# Reading a minibinder interface on a DUF7344 protein

The binder covers a mostly helical surface of its target, a DUF7344 domain-containing protein from Halogeometricum. A phenylalanine, a valine and two histidines share this surface with several charged side chains, many of them arginines. The binder is a 92-residue minibinder that meets it with helix 3, helix 4 and the loop between them.

Target sequence: MDGNSEQFRLLSQRRRLVVLSVLRERDEPTTLDELATEVGVRELDVPREELTDEQRNRILFSFHHVHIPKLIDADLVEYASSDEESVRLTDEMESVERILDIVFDD

Starting binder sequence: SYVEKFIKILEEIKKLLKKLGKLSQVESLIDELIEAAKNVEKDAEKFEKKYTKVLKGLNKFPGDEELDKLAIQLAEAYFDILMEEKKRKAAQ

This is the structural model for those sequences.
């Protein structure tokens, strides 16, 4: 299926892998603000208290403009609220679980 | 400057889209955005409107790893322009 090829191509971008990993670990609807914080903590390897508003807002901006739209179009993520401020994993995430295990369990 | 970086990324996007045979679909939108970026201090609202149209158009293309990287870079440069404009207006 073309969907699987698109899903794997999208995962060449590390930030998307980190997004999916965070959502998998939380296993609940997550606001984009909180997602940006968690991603920032992991990418910068800093305590949550050391993440600046500018760093977090830059990540949040990329979610709104590029990453979340692509993940939704690939049916890996869906909006969890009508205001489009929260997201969750879809059932199609099972198709890429192995990639996440390899990248983050190594 | 952030504007110069933003325009350079758009030129790379045009080059890639031409190679992919898809430039004609969005070329006028990209050119309008380049001009709006040059005039962002004069009309930031037009710049934001043009950027949104181009971004939505780019996000609809089938997966291409290089285009995806350029779109991410474009969004980062756009963010930098907005922060610079916010600081400039606050200094007025």
């Amino acid at each position: 299926m073309d969907g699987n090829s698109e899903q794997f191509r999208l995962l060449s971008q590390r930030r998307r892998l980190v997004v999916l990993s965070v959502l998998r670990e939380r296993d609940e609807p997550t606001t984009l603000d909180e997602l940006a914080t968690e991603v920032g903590v992991r990418e910068l390897d800093v305590p949550r208290e050391e993440l600046t508003d500018e760093q977090r807002n830059r990540i949040l901006f990329s979610f709104h403009h590029v990453h979340i739209p692509k993940l939704i179009d690939a049916d890996l993520v869906e909006y969890a609220s009508s205001d489009e401020e929260s997201v969750r994993l879809t059932d199609e995430m099972e198709s890429v679980e192995r990639i996440l295990d390899i990248v983050f369990d190594d | 400057s952030y504007v110069e970086k933003f325009i350079k990324i758009l030129e790379e996007i045009k080059k890639l889209l031409k190679k992919l045979g898809k430039l004609s679909q969005v070329e006028s939108l990209i050119d309008e955005l380049i001009e709006a970026a040059k005039n962002v201090e004069k009309d930031a609202e037009k710049f934001e409107k043009k950027y949104t149209k181009v971004l939505k158009g780019l996000n609809k293309f089938p997966g291409d790893e290089e285009l995806d990287k350029l779109a991410i870079q474009l969004a980062e440069a756009y963010f930098d322009i907005l922060m610079e404009e916010k600081k400039r207006k606050a200094a007025q």

All structures and outcomes here are computed rather than measured, so real binding may differ. Each mutant carries one swap in the binder and is compared with the baseline, the best design so far.

## E76D

Q: Is the binder predicted to bind the target better with E76D?

A: Yes, better. On binder helix 4, Glu76 forms salt bridges with target Arg15 and Arg58. The shorter Asp76 keeps the bridge and the packing with Arg58 but loses Arg15, so the contacts alone do not explain the gain. E76D joins the baseline.

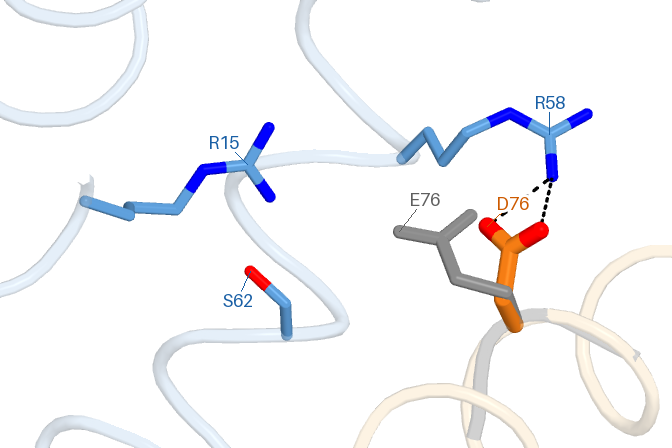
E76D, with the old side chain in gray, the new one in orange, and target Arg15, Arg58 and Ser62 in blue. The close-ups each come from a single predicted structure, whose polar contacts are dashed; the text goes by what most predictions agree on, which may be fewer bonds.

## D68W

Q: A quick check on D68W: predicted gain, loss, or wash?

A: A large loss. Asp68, on binder helix 4, forms a salt bridge with target Arg16. With tryptophan there, the binder cannot be placed reliably on the target. The missing charge, the added bulk or both may be responsible. Asp68 stays.

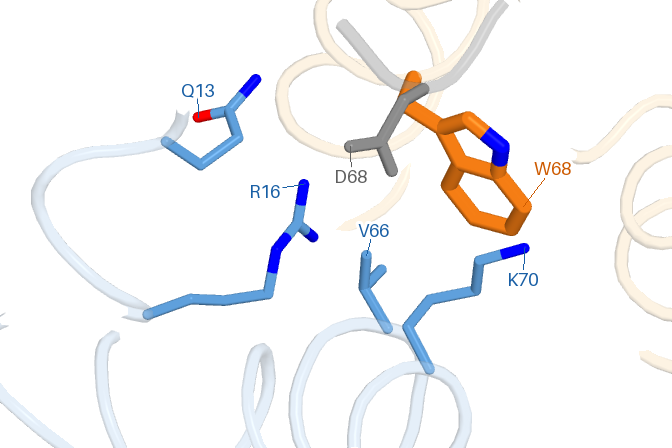
D68W beside target Gln13, Arg16, Val66 and Lys70.

## Y51Q

Q: Put plainly, does Y51Q help or harm predicted binding?

A: Neither, really. Tyr51, on binder helix 3, rests against target His65 and hydrogen-bonds to it, whereas glutamine makes no lasting contact. Binder Ile72 and Tyr78 also lose their packing with target Val66 and His65, respectively. These contacts appear dispensable, but the baseline keeps Tyr51.

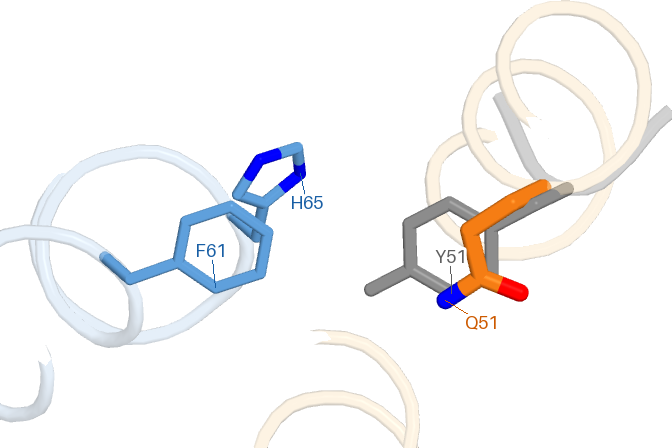
Y51Q beside target Phe61 and His65.

## D76W

Q: How should D76W rank against the baseline in predicted binding?

A: Far below it. Binder Asp76 pairs with target Arg58, and the tryptophan mutant has no dependable bound arrangement. Both glutamate and aspartate support an interface here, which suggests that an acid suits this spot much better than a large neutral ring. Asp76 stays.

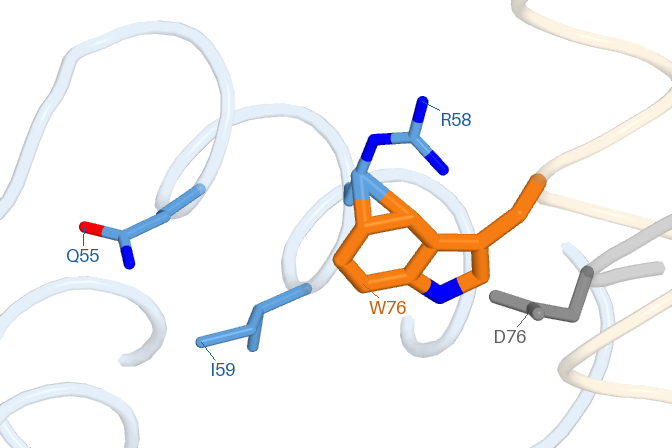
D76W beside target Gln55, Arg58 and Ile59.

## F79D

Q: Is binding expected to improve with F79D?

A: No, it comes out far worse. Phe79, on binder helix 4, lies against target Asn57, Arg58 and Phe61. Aspartate leaves the complex uncertain, probably because a small charged group cannot replace the ring's broad packing, even with an arginine nearby. The swap is dropped.

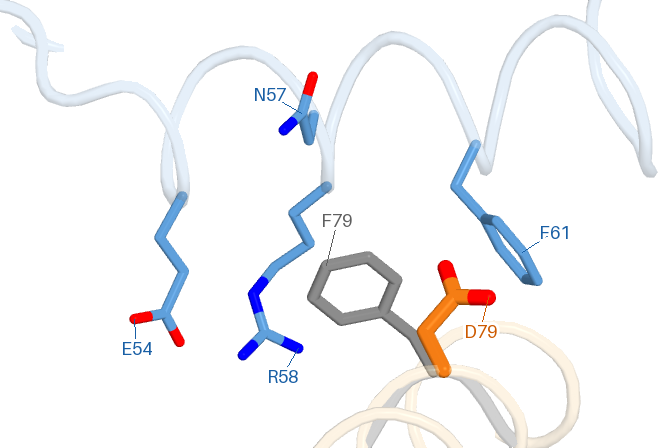
F79D laid onto the baseline's pose, with target Glu54, Asn57, Arg58 and Phe61.

## P62D

Q: Is P62D a gain, a loss, or a wash in the prediction?

A: A wash. Pro62, in the binder's loop, only grazes target Glu6. Aspartate gains a salt bridge with target Lys70 but sits near the like charge of Glu6, and binder Tyr78 loses its packing with target His65. These effects may cancel. Pro62 stays.

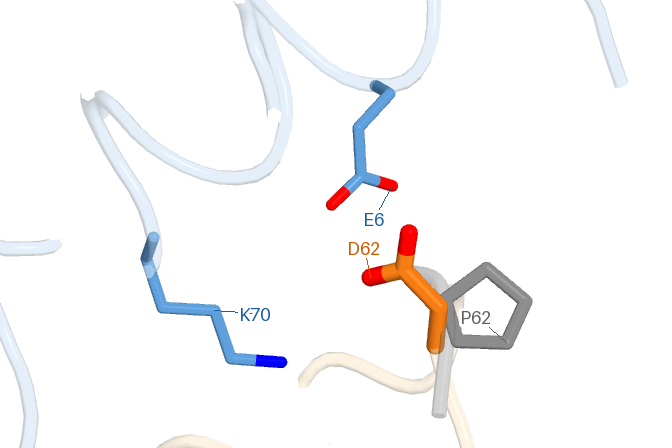
P62D beside target Glu6 and Lys70.

## F79M

Q: Does F79M help or harm modelled binding?

A: It harms it greatly. Binder Phe79 presses against target Asn57, Arg58 and Phe61, and with methionine no convincing complex emerges. Since both an acid and a flexible nonpolar chain fare badly, the position seems to need the ring's flat shape as well as its oiliness. Phe79 stays.

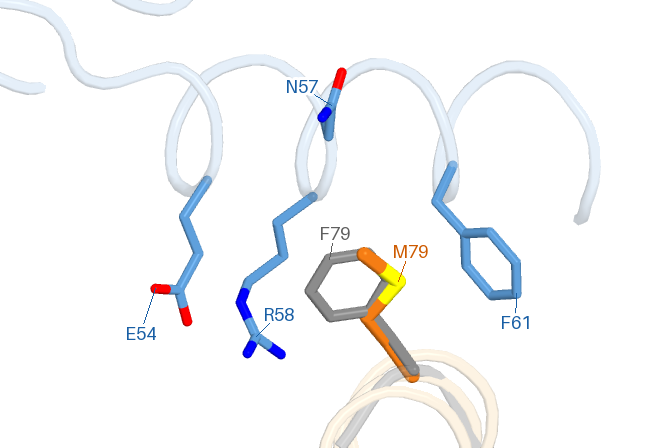
F79M beside target Glu54, Asn57, Arg58 and Phe61.

## G63D

Q: Where does G63D rank against the baseline in computed binding?

A: About level with it. Gly63, in the binder's loop, hydrogen-bonds through its backbone to target Arg9. Aspartate instead pairs with target Lys70 while approaching the negative Glu6. As with P62D, repulsion may offset attraction. The swap is not kept.

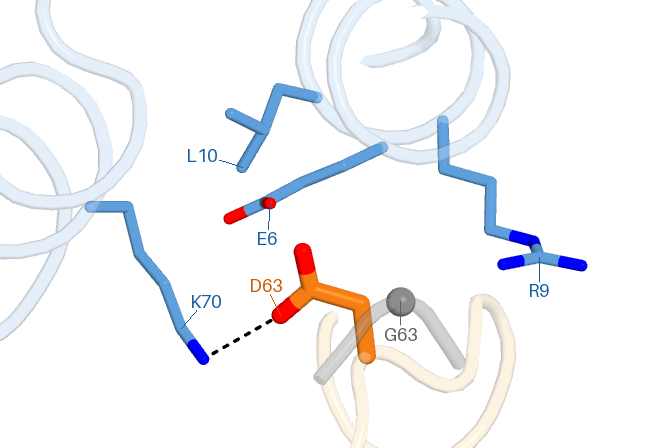
G63D beside target Glu6, Arg9, Leu10 and Lys70.

## A71K

Q: Does A71K give better predicted binding?

A: No, far worse. Ala71, on binder helix 4, just brushes target Val66, and the lysine mutant finds no reliable placement. A plausible cause is the new positive charge next to target Lys70. The baseline is unchanged.

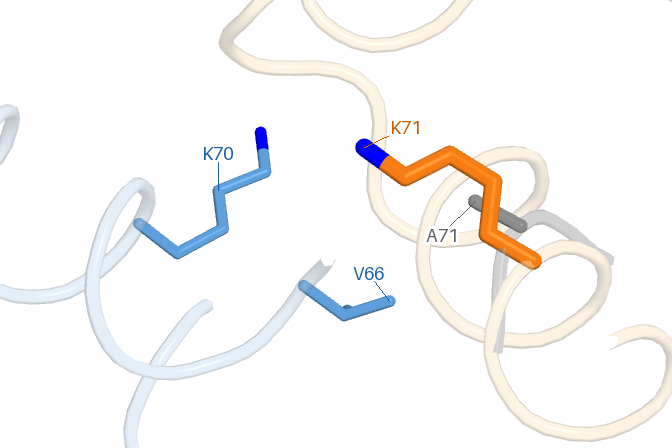
A71K beside target Val66 and Lys70.

## L55D

Q: A quick check on L55D: computed gain, loss, or wash?

A: A heavy loss. Leu55, on binder helix 3, leans on target His65. With aspartate, the binder's position becomes uncertain. The swap probably removes useful nonpolar packing and puts a charge where water cannot easily reach it. Leu55 stays.

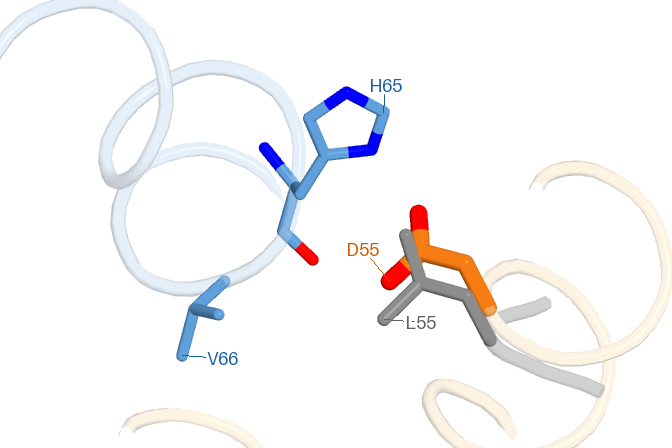
L55D beside target His65 and Val66.

## N59E

Q: In plain terms, is N59E expected to help or harm binding?

A: To harm it, and badly. Asn59, on binder helix 3, hydrogen-bonds to the backbone of target His65, while its own backbone bonds to target Lys70. Glutamate yields no trustworthy complex, perhaps because it is longer, charged and unable to donate a hydrogen bond as the amide can. Asn59 stays.

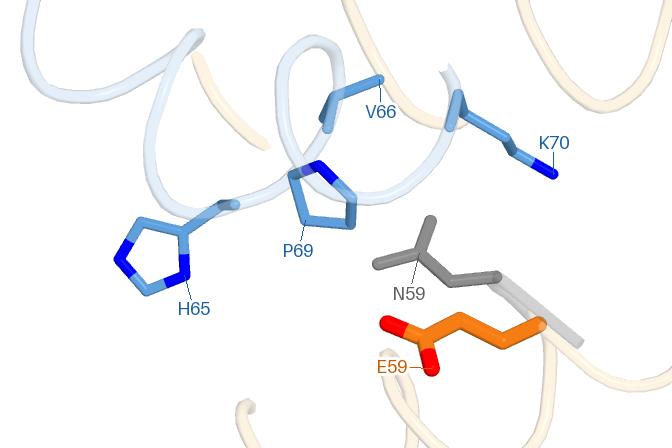
N59E beside target His65, Val66, Pro69 and Lys70.

## A71E

Q: How should A71E rank against the baseline in modelled binding?

A: Above it. Binder Ala71 makes only glancing contact with target Val66, but glutamate forms a salt bridge with target Lys70, which binder Asp68 now also engages. The gain comes although binder Tyr51 loses its hydrogen bond to target His65, and binder Ile72 and Tyr78 come away from target Val66 and His65. Lysine is also long and fares far worse here, so the sign of the charge likely decides. A71E is carried forward.

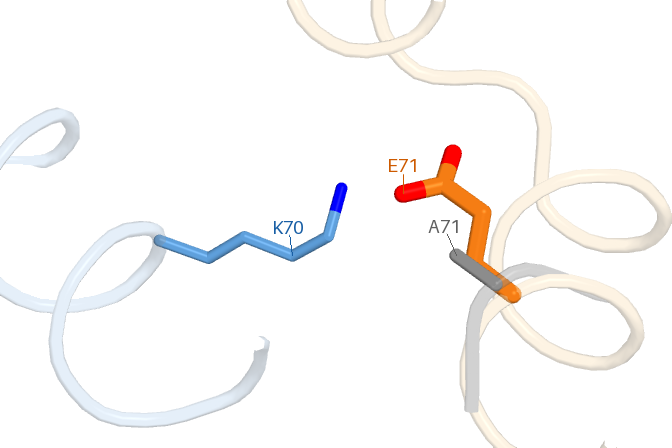
A71E beside target Lys70.

## G63F

Q: Is the binder predicted to bind better with G63F?

A: Yes, far better. In the current baseline, binder Gly63 scarcely reaches target Glu6 and Arg9. Phenylalanine settles against both and against target Leu10, with a backbone hydrogen bond to Arg9. Binder Ala75 also gains contact with target Phe61. Aspartate brings no gain at position 63, so the benefit probably comes from the ring covering nonpolar surface, which includes the carbon stems of charged residues. G63F joins the baseline.

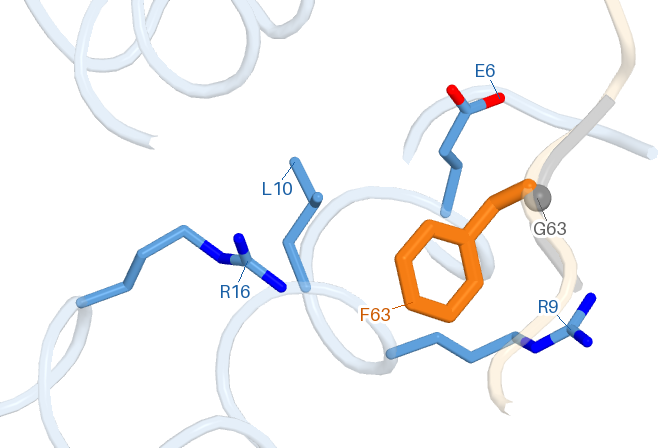
G63F beside target Glu6, Arg9, Leu10 and Arg16.

## D68L

Q: Is D68L a predicted gain, loss, or wash?

A: A large loss. Binder Asp68 now bridges target Arg16 and Lys70, and leucine leaves no well-defined complex. Leucine is much closer to aspartate in size than tryptophan is, yet both fare badly, which points to the lost charge. Asp68 stays.

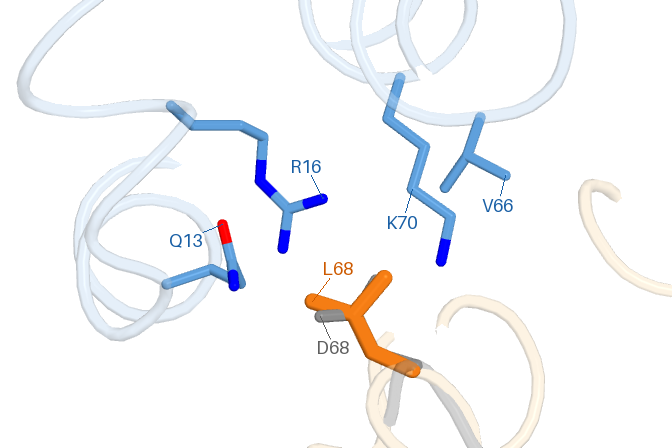
D68L laid onto the baseline's pose, with target Gln13, Arg16, Val66 and Lys70.

## I72E

Q: Does I72E help or harm computed binding?

A: It harms it. Ile72, on binder helix 4, nestles against target Gln13 and His67. Glutamate trades that packing for a hydrogen bond to Gln13 and a salt bridge with target Arg15. The new polar contacts apparently do not repay the lost fit and the cost of drawing a charge out of water. Ile72 stays.

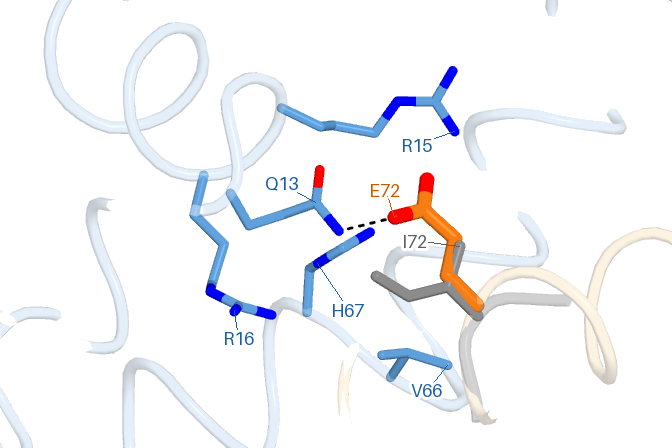
I72E beside target Gln13, Arg15, Arg16, Val66 and His67.

## F63W

Q: Where should F63W rank against the baseline in predicted binding?

A: Below it. Like binder Phe63, tryptophan covers target Glu6, Arg9 and Leu10, but the backbone hydrogen bond to Arg9 disappears. The larger ring may shift the loop, and a new hydrogen bond between binder Asn59 and target Lys70 does not seem to compensate. Phe63 stays.

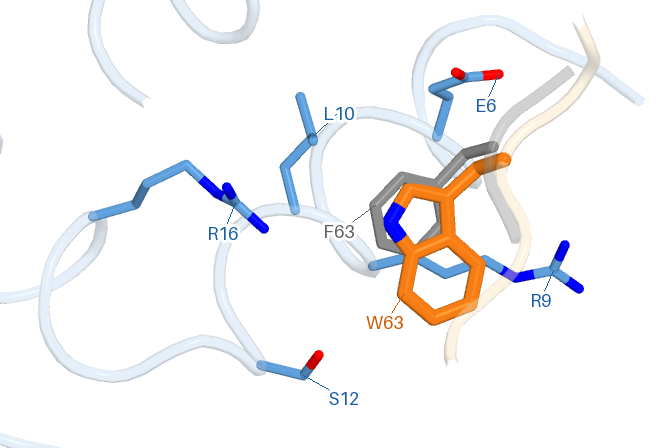
F63W beside target Glu6, Arg9, Leu10, Ser12 and Arg16.

## M83R

Q: Is binding expected to be better with M83R?

A: No, worse. Met83, on binder helix 4, lies against target Glu54. Arginine keeps that contact and adds a salt bridge, but brings its charge close to target Arg58. Binder Phe63 also loses its backbone bond to target Arg9, and binder Ala75 and Phe79 lose contact with target Phe61 and Glu54, respectively. Repulsion and a looser fit may outweigh the new bridge. Met83 stays.

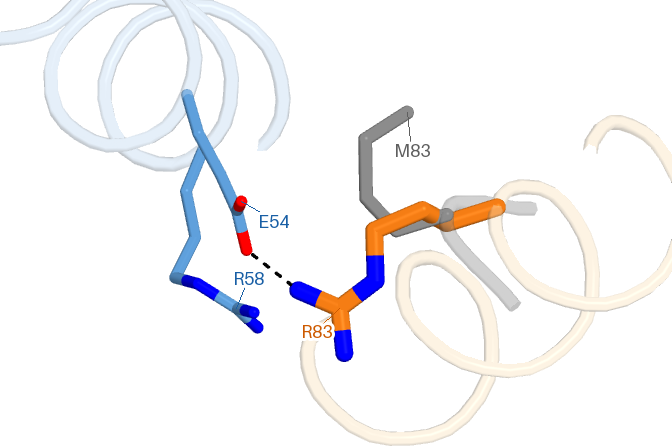
M83R beside target Glu54 and Arg58.

## L33N

Q: A quick check on L33N: modelled gain, loss, or wash?

A: A wash. Position 33 sits on binder helix 2, where neither leucine nor asparagine keeps any contact with the target, which likely explains the lack of effect. Leu33 stays.

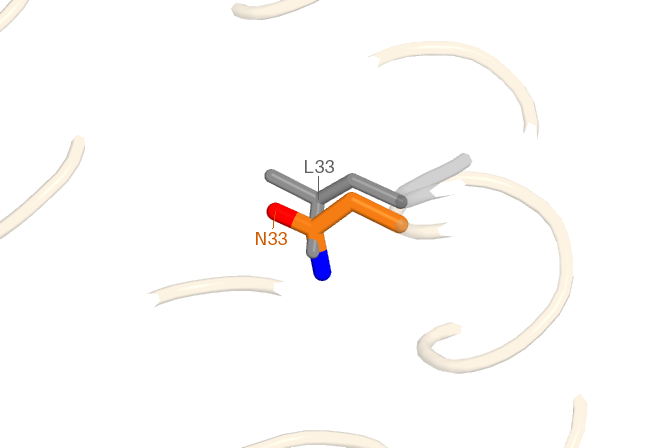
L33N, with no target residue close enough to be drawn.

## The best design and what the target wants

The best design combines E76D, A71E and G63F. Its interface is modelled with confidence, and its predicted binding is far better than that of the start.

Final binder sequence: SYVEKFIKILEEIKKLLKKLGKLSQVESLIDELIEAAKNVEKDAEKFEKKYTKVLKGLNKFPFDEELDKLEIQLADAYFDILMEEKKRKAAQ

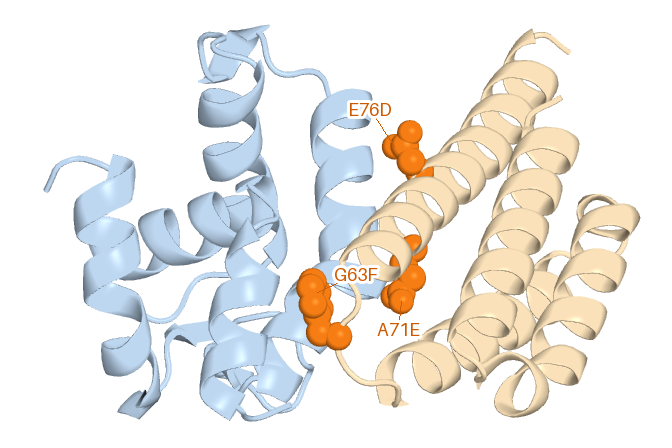
The whole final complex, with the target in pale blue, the binder in pale orange, and the side chains from E76D, A71E and G63F as orange spheres.

The predictions favor acids on binder helix 4 facing the target's positive charges: Asp68 toward Arg16 and Lys70, Glu71 toward Lys70, and Asp76, in preference to glutamate, toward Arg58. Binder Asp80 also pairs with Arg58, though no swap tests it.

They also favor well-fitted neutral side chains. In the binder, these are Phe79 against the target patch around Phe61, Phe63 against target Glu6, Arg9 and Leu10, Leu55 against target His65, and Ile72 against target Gln13 and His67. Binder Asn59 supplies a small amide, which hydrogen-bonds to target Asp73 in the final model. Binder positions 33, 51 and 62 tolerate the one swap tried at each.

On the binder, the predictions argue against acids at 55, 59, 72 and 79, positive charges at 71 and 83, and nonpolar replacements for the acids at 68 and 76. Even among nonpolar residues, shape appears to matter: phenylalanine is favored over methionine at 79 and over tryptophan at 63.